The target is the protein component of bacterial ribonuclease P, the enzyme that trims the 5′ ends of precursor tRNAs. The site is a patch of strand surface bordered by loops and helices, and the binder is a 119-residue nanobody.

Target sequence: MARLTFRNEERIRKRADFQRISRVGAKIQTPHFRVTICPNGLSHSRLGVTVGKKIGSAVQRNRVKRLVREFFRLNKDALPGSSDLLVMAREGAGSLNFWQVSEELKGLFRGR

Starting nanobody: QVQLQESGGGLVQAGGSLRLSCAASGSIFRILWMGWYRQAPGKLRELVAAILGNGYTTYADSVKGRFTISRDNAKNTVYLQMNSLKAEDTAVYYCNAAVQSGRRLLEYWGQGTQVTVSS

The predicted pose of the binder on its target:
Amino acid sequence: MARLTFRNEERIRKRADFQRISRVGAKIQTPHFRVTICPNGLSHSRLGVTVGKKIGSAVQRNRVKRLVREFFRLNKDALPGSSDLLVMAREGAGSLNFWQVSEELKGLFRGR
Amino acid sequence: QVQLQESGGGLVQAGGSLRLSCAASGSIFRILWMGWYRQAPGKLRELVAAILGNGYTTYADSVKGRFTISRDNAKNTVYLQMNSLKAEDTAVYYCNAAVQSGRRLLEYWGQGTQVTVSS
């Protein structure tokens, strides 16, 4: 049960952390997101979400943030190790539903 | 597609040192990071140290100042120098690599090497 929550310590909030992860992390683009990931040495993974004003209205931007956070809540145990994950929305992200967001982001982590 | 070959584990007295090695081979497009995890009996596997392609390193708090990760890019090999070893460092140590293949992140693991620290 606790594994499927999104706790405060799982949020990347400090500007310095965003800047460091953006500078040093591995970067992968999907059609509607830029994803940056690096190992963090913590007991848990963390998420930061950036949705710029060009993506849409405040309602649309908050919705994109909510959908990405929901993806993380459900899939954080599938990330490599304990990782810091930055997700930046790209053009068109404001029109996606949860299924579309989830399938796009899960595709990064399907190994075998 | 990627094989990880570990070496360097063993039995050592508390306060002593060991150096682990892990060589990556096979067909790889880009190694995003390599590192070490460890697992003690009854505990979850935990990150010990990692080194990213750009040279950035990260360490678990429990090993900072005692362990050093480094790499030889020409050989796709990482090393973990473990100094001032303690009994609580006893675990199976696994080499790990995260690799980008196309748009996918793939994770590879070594077979594990036992490190035992006696008091």

Residues are numbered sequentially along each chain, without an antibody numbering scheme. All structures and binding effects here are computed, and none has been tested in the lab. Each variant is built on and compared with the best design so far, called the reference.

What happens when the nanobody takes Leu32 to Val, Tyr56 to Asp, Tyr59 to Asp and Leu105 to Thr together? The variant underperforms badly in silico, with no reliable binding pose. In the reference, Leu32 rests on the target's Ala26, Tyr56 meets its Arg20 and Val24, Tyr59 grazes its Gly41, and Leu105 covers its Ile28, Ile37 and Phe109. Stripping away so much nonpolar surface may be the problem, but no single substitution can be blamed.

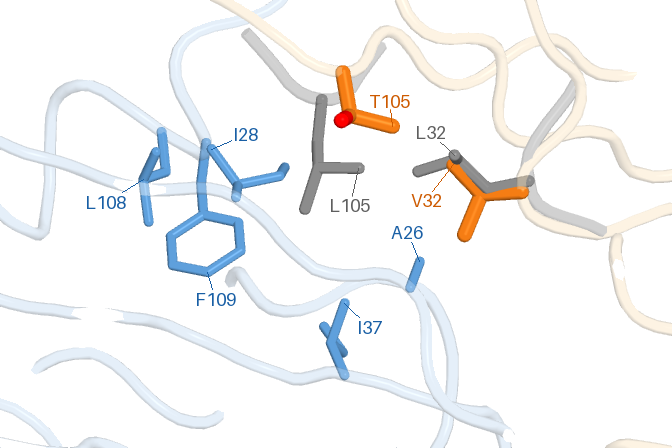
Leu105 to Thr and Leu32 to Val, overlaid on the earlier pose near target Ala26, Ile28, Ile37 and Phe109, with old side chains gray, new ones orange and target residues blue. Each close-up shows one of several predicted models, with close polar atoms joined by dashes; the text follows the consensus of the predictions, so the two can differ.

What about Tyr56 to Phe alone, in CDR2? It is predicted to be tolerated, and the reference stands. Phenylalanine lacks the hydroxyl and loses the hydrogen bond and packing with the target's Arg20, but still lies against Val24. That hydrogen bond seems to add little.

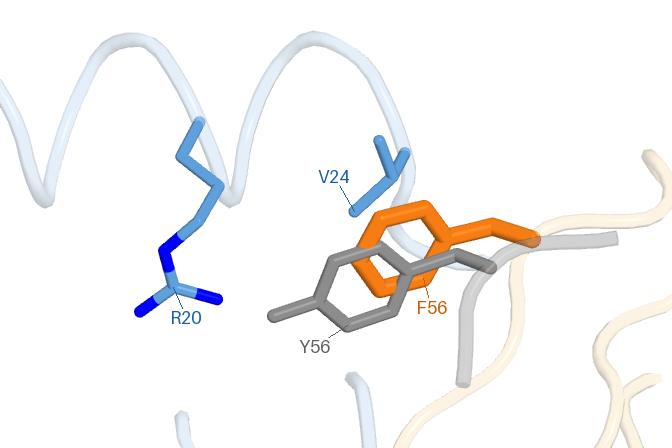
Tyr56 to Phe beside target Arg20 and Val24.

How does Leu52 to Arg fare in the same loop? Predicted affinity falls. Leucine sits against the target's Pro39, whereas arginine gives up that contact and hydrogen bonds to the backbone of target Val24. The nanobody's Asn54 loses its own bond to that backbone, so nonpolar packing appears to be sacrificed for a mere change of partners.

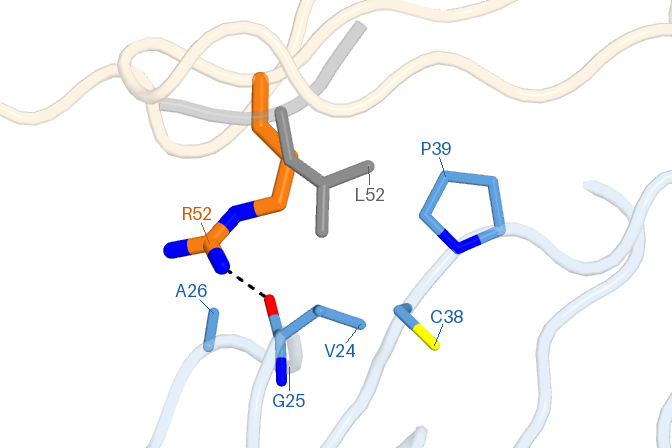
Leu52 to Arg near target Val24 and Pro39.

What does Trp33 to Gln do in CDR1? It brings a large predicted loss, and the nanobody cannot be placed with confidence. Tryptophan spans the target's Ile37, Pro39 and Pro80. Its broad rings suit those nonpolar side chains, which a narrow, polar glutamine probably cannot cover.

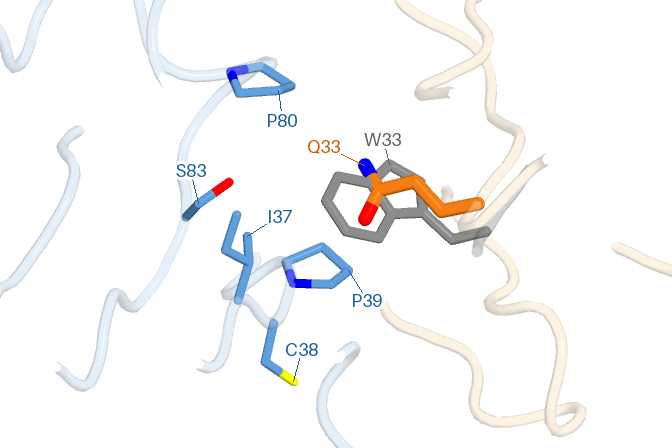
Trp33 to Gln with target Ile37, Pro39 and Pro80.

And Leu105 to Pro, in CDR3? This is predicted to be severely damaging, leaving no dependable pose. Besides its nonpolar contacts, Leu105 makes a backbone-to-backbone hydrogen bond with the target's Leu108. Proline has no amide hydrogen, reaches less far and constrains the loop, so it could disturb both the pairing and the packing.

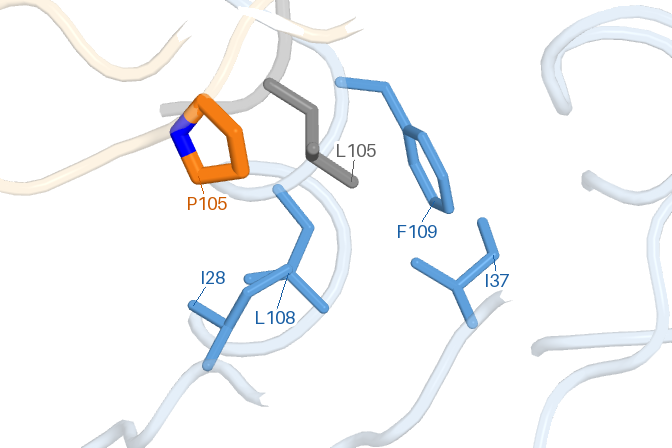
Leu105 to Pro among target Ile28, Ile37, Leu108 and Phe109.

How does the design respond to Arg30 to Gly in CDR1? Predicted affinity is essentially unchanged, and the substitution is not kept. Arginine only brushes the target's Lys27, and glycine makes no lasting contact. A side chain so peripheral apparently has little to lose.

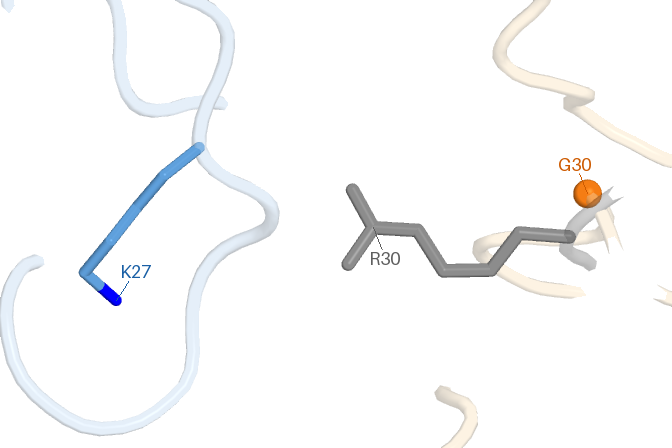
Arg30 to Gly near target Lys27.

What comes of Arg104 to Lys in CDR3? The variant performs on a par with the reference in silico. Arginine skims the target's Gly107, Leu108 and Arg110, while lysine skims only Gly107. The positive charge is preserved, and the missing contacts were faint to begin with.

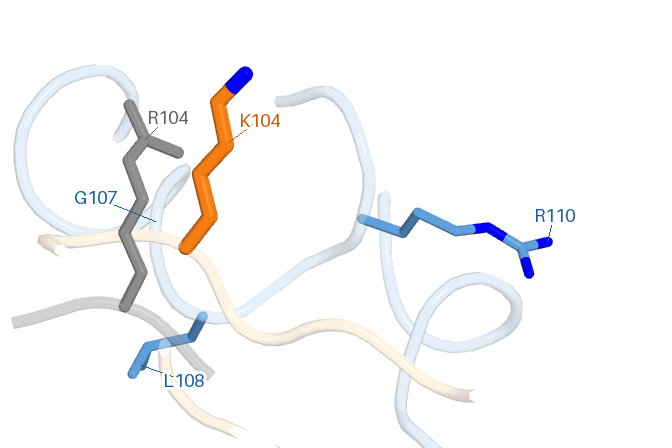
Arg104 to Lys beside target Gly107, Leu108 and Arg110.

What about Leu106 to Ser, further along that loop? It is predicted to be neutral. Neither side chain holds a regular contact with the target, which likely explains why a small polar residue serves as well. Elsewhere, Tyr56 lets go of the target's Arg20, again at no apparent cost.

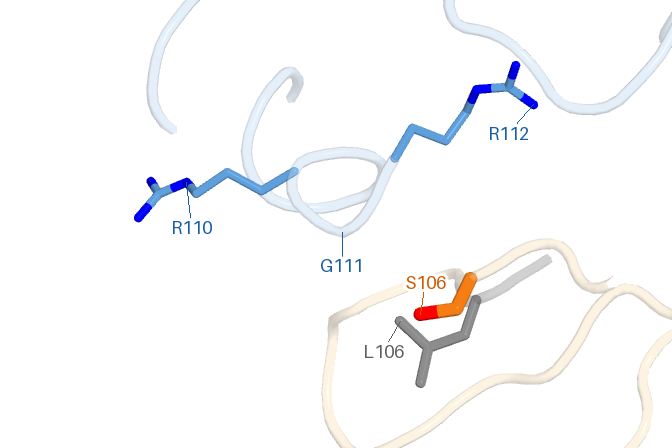
Leu106 to Ser near target Arg110, Gly111 and Arg112.

How does Thr58 to Asn play out in CDR2? Predicted binding stays about level, so the starting design remains the reference. Threonine leans on the target's Pro39, and asparagine hydrogen bonds to that residue's backbone instead. The two ways of meeting this loop look roughly equivalent.

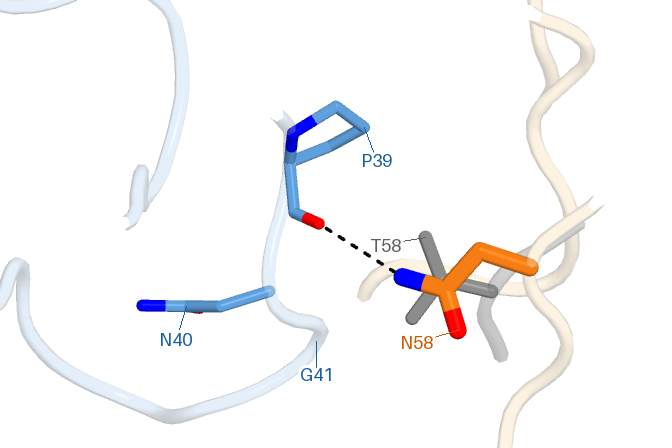
Thr58 to Asn with target Pro39, Asn40 and Gly41.

What is the effect of Leu52 to Glu? The variant is predicted to bind more weakly. Glutamate keeps the contact with target Pro39, although Asn54 no longer rests on target Val24. With both charges now faring worse than leucine, the likely issue is the cost of shielding a charged group from water at this nonpolar spot.

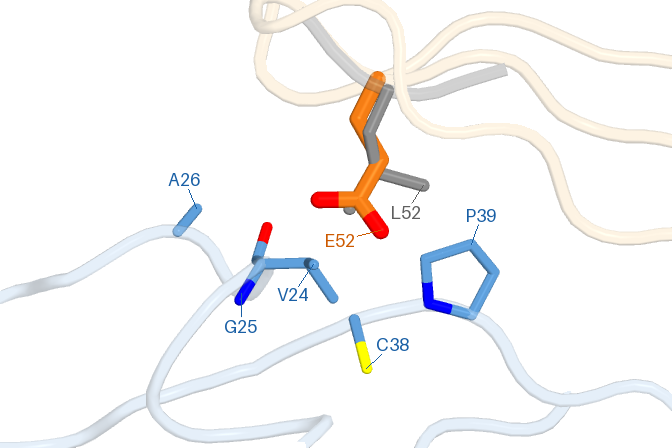
Leu52 to Glu near target Val24, Cys38 and Pro39.

What does Leu32 to Phe do in CDR1? Predicted affinity rises, and this variant becomes the reference. Leucine reaches only the target's Ala26, while phenylalanine extends to Ile28 as well. Neighboring Trp33 also picks up Ala26, though Leu105 loses its contact with Ile28. The larger ring plausibly covers this nonpolar strand surface more completely.

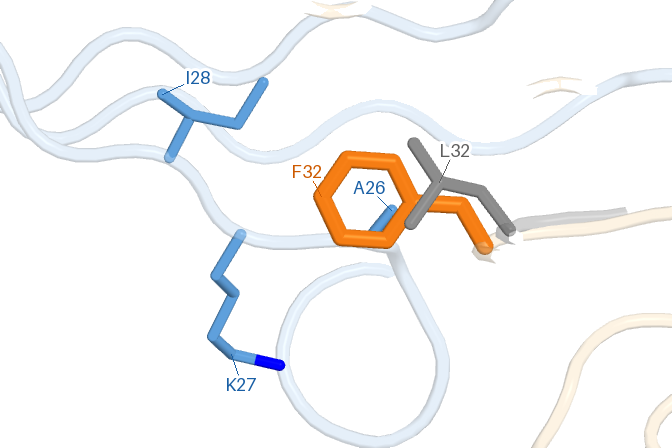
Leu32 to Phe against target Ala26, Lys27 and Ile28.

With Phe32 in place, how does Tyr56 to Val fare? It underperforms in silico. Tyrosine here engages the target's Arg20, Val24 and Cys38, but valine keeps only Val24, and Asn54 loses its hydrogen bond to that residue's backbone. Since phenylalanine was tolerated earlier, the ring's size probably matters more than the hydroxyl.

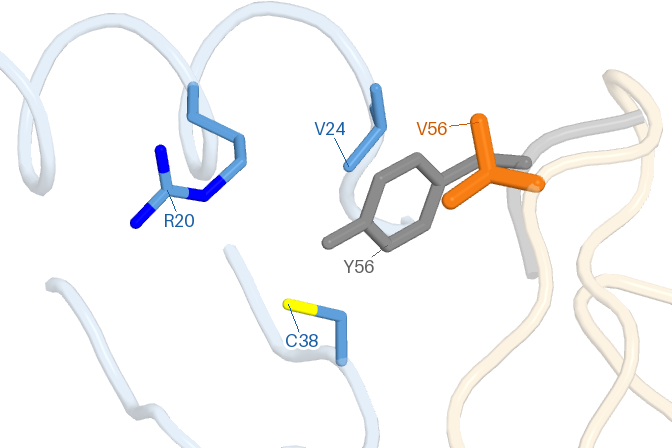
Tyr56 to Val with target Arg20, Val24 and Cys38.

What if CDR3 takes Ala98 to Val, Ser101 to Gln, Arg103 to Gly and Glu107 to Gln at once? The set is predicted to be advantageous, and all four pass into the new reference. Val98 reaches the target's Pro80, which alanine did not, and Gln107 keeps glutamate's contact with it. Gly103 gives up arginine's contact with target Pro31 and just grazes Ile28 and Leu108, while position 101 stays clear of the target.

The nanobody's framework also gains: Tyr37 hydrogen bonds to the backbone of target Gly81, and Leu47 meets target Ser82. A closer fit around this target loop is a reasonable explanation, but the credit cannot be divided among the substitutions.

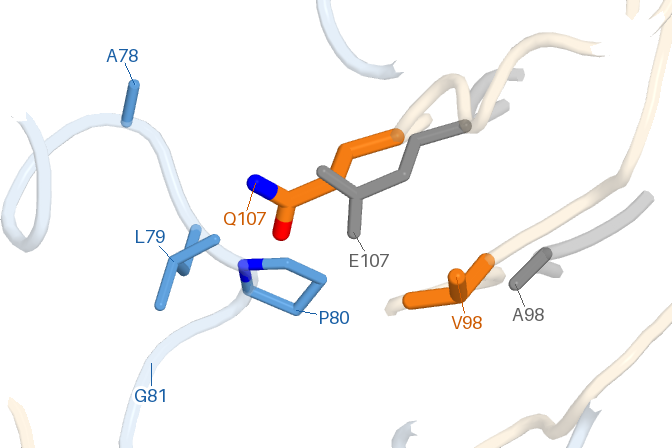
Glu107 to Gln and Ala98 to Val beside target Ala78, Leu79, Pro80 and Gly81.

What follows from Leu106 to Ile? Predicted affinity barely moves, and leucine stays. It lightly touches the target's Arg110 and Gly111 in this reference, whereas isoleucine has no consistent partner. As with serine, this side chain seems to matter little to the interface.

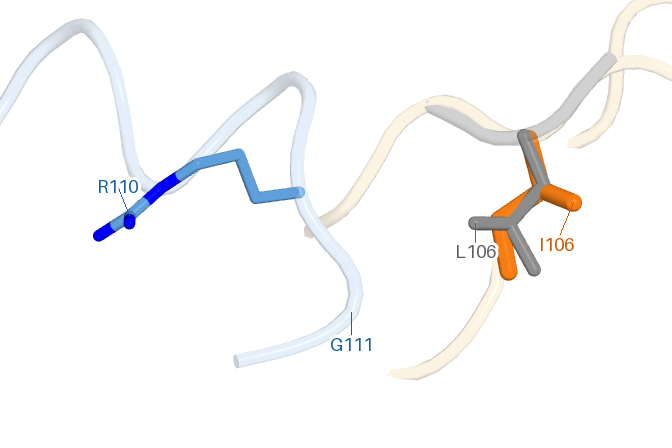
Leu106 to Ile near target Arg110 and Gly111.

And Val98 to Ile? The result is a predicted loss. Both residues rest against the target's Pro80, but Leu47 parts from target Ser82. The extra carbon may nudge the loop away from the framework, though the contacts alone do not settle it.

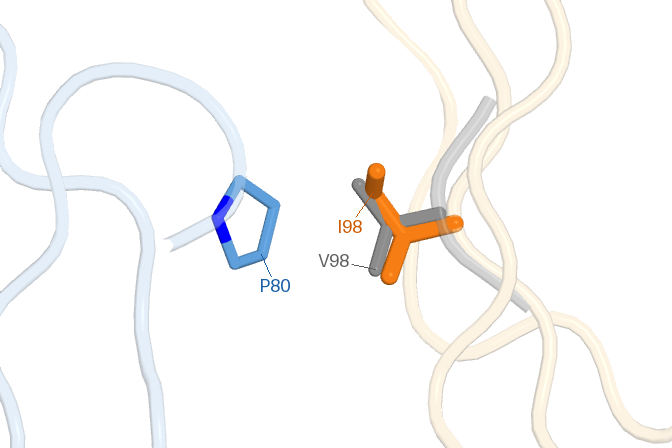
Val98 to Ile beside target Pro80.

How do Trp33 to His, Val98 to Leu, Gly103 to Ala and Leu105 to Ile work together? Predicted affinity falls sharply. Of the target residues that tryptophan covers, His33 keeps Pro39 and loses Ile37, Cys38 and Pro80. Leu98 hardly reaches target Pro80, Ala103 remains marginal, and Ile105 holds only target Ile28, without the backbone bond to Leu108. The earlier glutamine result makes position 33 a suspect, but this variant cannot isolate it.

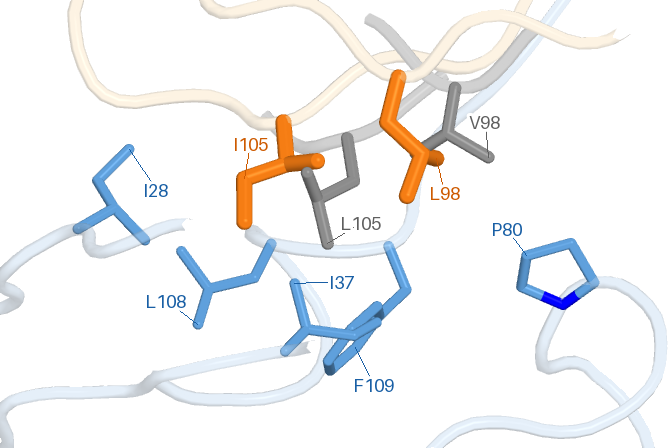
Leu105 to Ile and Val98 to Leu with target Ile28, Ile37, Pro80, Leu108 and Phe109.

What does Leu105 to Ile do by itself? The variant is predicted to bind more tightly and becomes the reference. Isoleucine keeps the target's Ile28 and Phe109 and the backbone bond to Leu108. It gives up target Ile37, which Phe32 now takes in place of Ile28. The two nanobody side chains may simply share the patch better this way. A substitution from a badly underperforming set can thus bring a predicted gain alone.

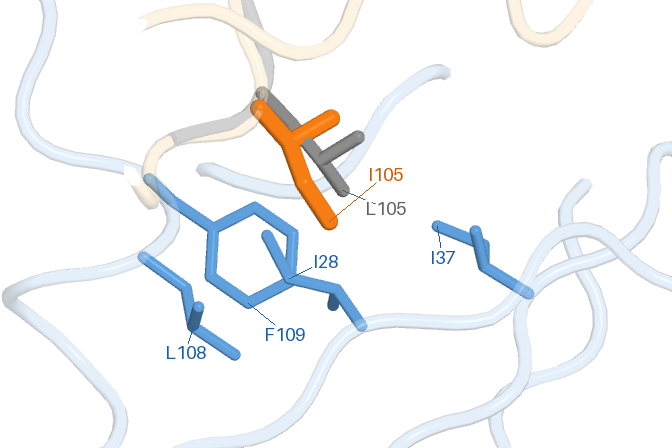
Leu105 to Ile among target Ile28, Ile37, Leu108 and Phe109.

What about combining Arg30 to Lys, Tyr59 to Phe, Arg104 to Trp and Ile105 to Trp? The variant underperforms by a wide margin in silico. Lys30 drops the faint contact with target Lys27, and Phe59 still grazes target Gly41. Trp104 settles on the target's Leu108 and Arg110, while Trp105 adds its Ala26, Lys27, Val35 and Ile37 and a backbone bond to Arg110.

Farther away, Leu47 loses target Ser82 and Tyr56 loses target Cys38. The bulky rings might shift the whole nanobody, but the contacts leave the size of the predicted loss unexplained. Touching more of the target is no guarantee of a better design.

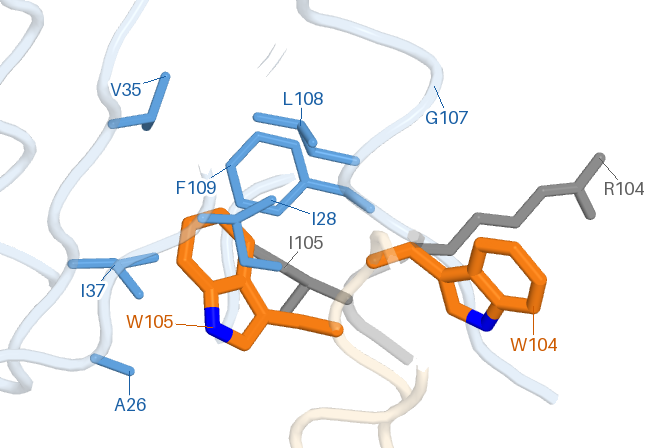
Ile105 to Trp and Arg104 to Trp near target Ala26, Ile28, Val35, Ile37, Leu108 and Phe109.

How does Leu52 to Lys fare? It is predicted to be strongly damaging. Leucine here lies against the target's Gly25 and Pro39. Lysine keeps Gly25 but leaves Pro39 for Val24, hydrogen bonding to its backbone while Asn54 loses that bond. This echoes arginine and supports the inference that charge is unwelcome here.

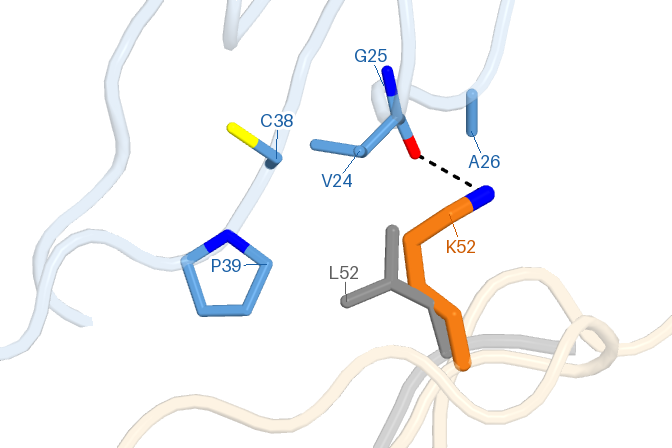
Leu52 to Lys near target Val24, Gly25 and Pro39.

The best design overall is the reference carrying Phe32, Val98, Gln101, Gly103, Ile105 and Gln107. It far outperforms the starting nanobody in silico, and its interface is modeled with confidence.

Final nanobody: QVQLQESGGGLVQAGGSLRLSCAASGSIFRIFWMGWYRQAPGKLRELVAAILGNGYTTYADSVKGRFTISRDNAKNTVYLQMNSLKAEDTAVYYCNAVVQQGGRILQYWGQGTQVTVSS

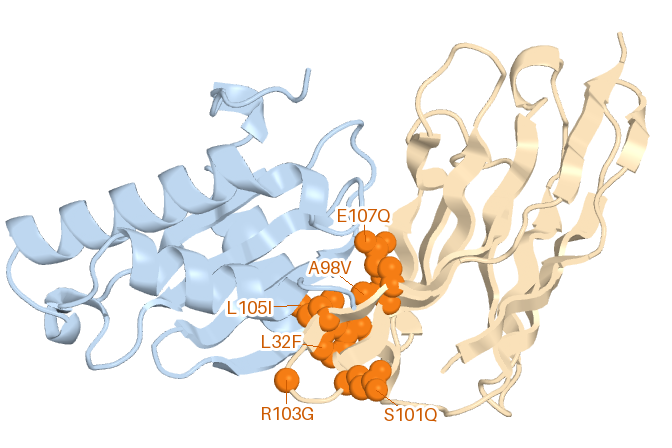
The whole final complex, with the target pale blue, the nanobody pale orange and side chains that differ from the start as orange spheres.

For this target, the predictions favor well-fitted nonpolar side chains. The nanobody's Trp33 spreads across the target's Ile37, Cys38, Pro39 and Pro80, with Phe32 alongside on Ala26 and Ile37. Position 105 favors isoleucine, meeting target Ile28 and Phe109 while its backbone pairs with Leu108. Position 52 favors uncharged leucine against target Pro39, position 56 an aromatic ring by target Val24, and position 98 valine over isoleucine beside target Pro80. Hydrogen bonds from Tyr37, Asn54 and Thr58 to the target's backbone accompany this packing, though their individual worth is uncertain.

The predictions argue against charge at 52, smaller polar residues at 33, a short side chain at 56 and proline at 105, and they give no support to paired tryptophans at 104 and 105. The nanobody's positions 30 and 106, and a conservative swap at 104, appear to offer the most freedom.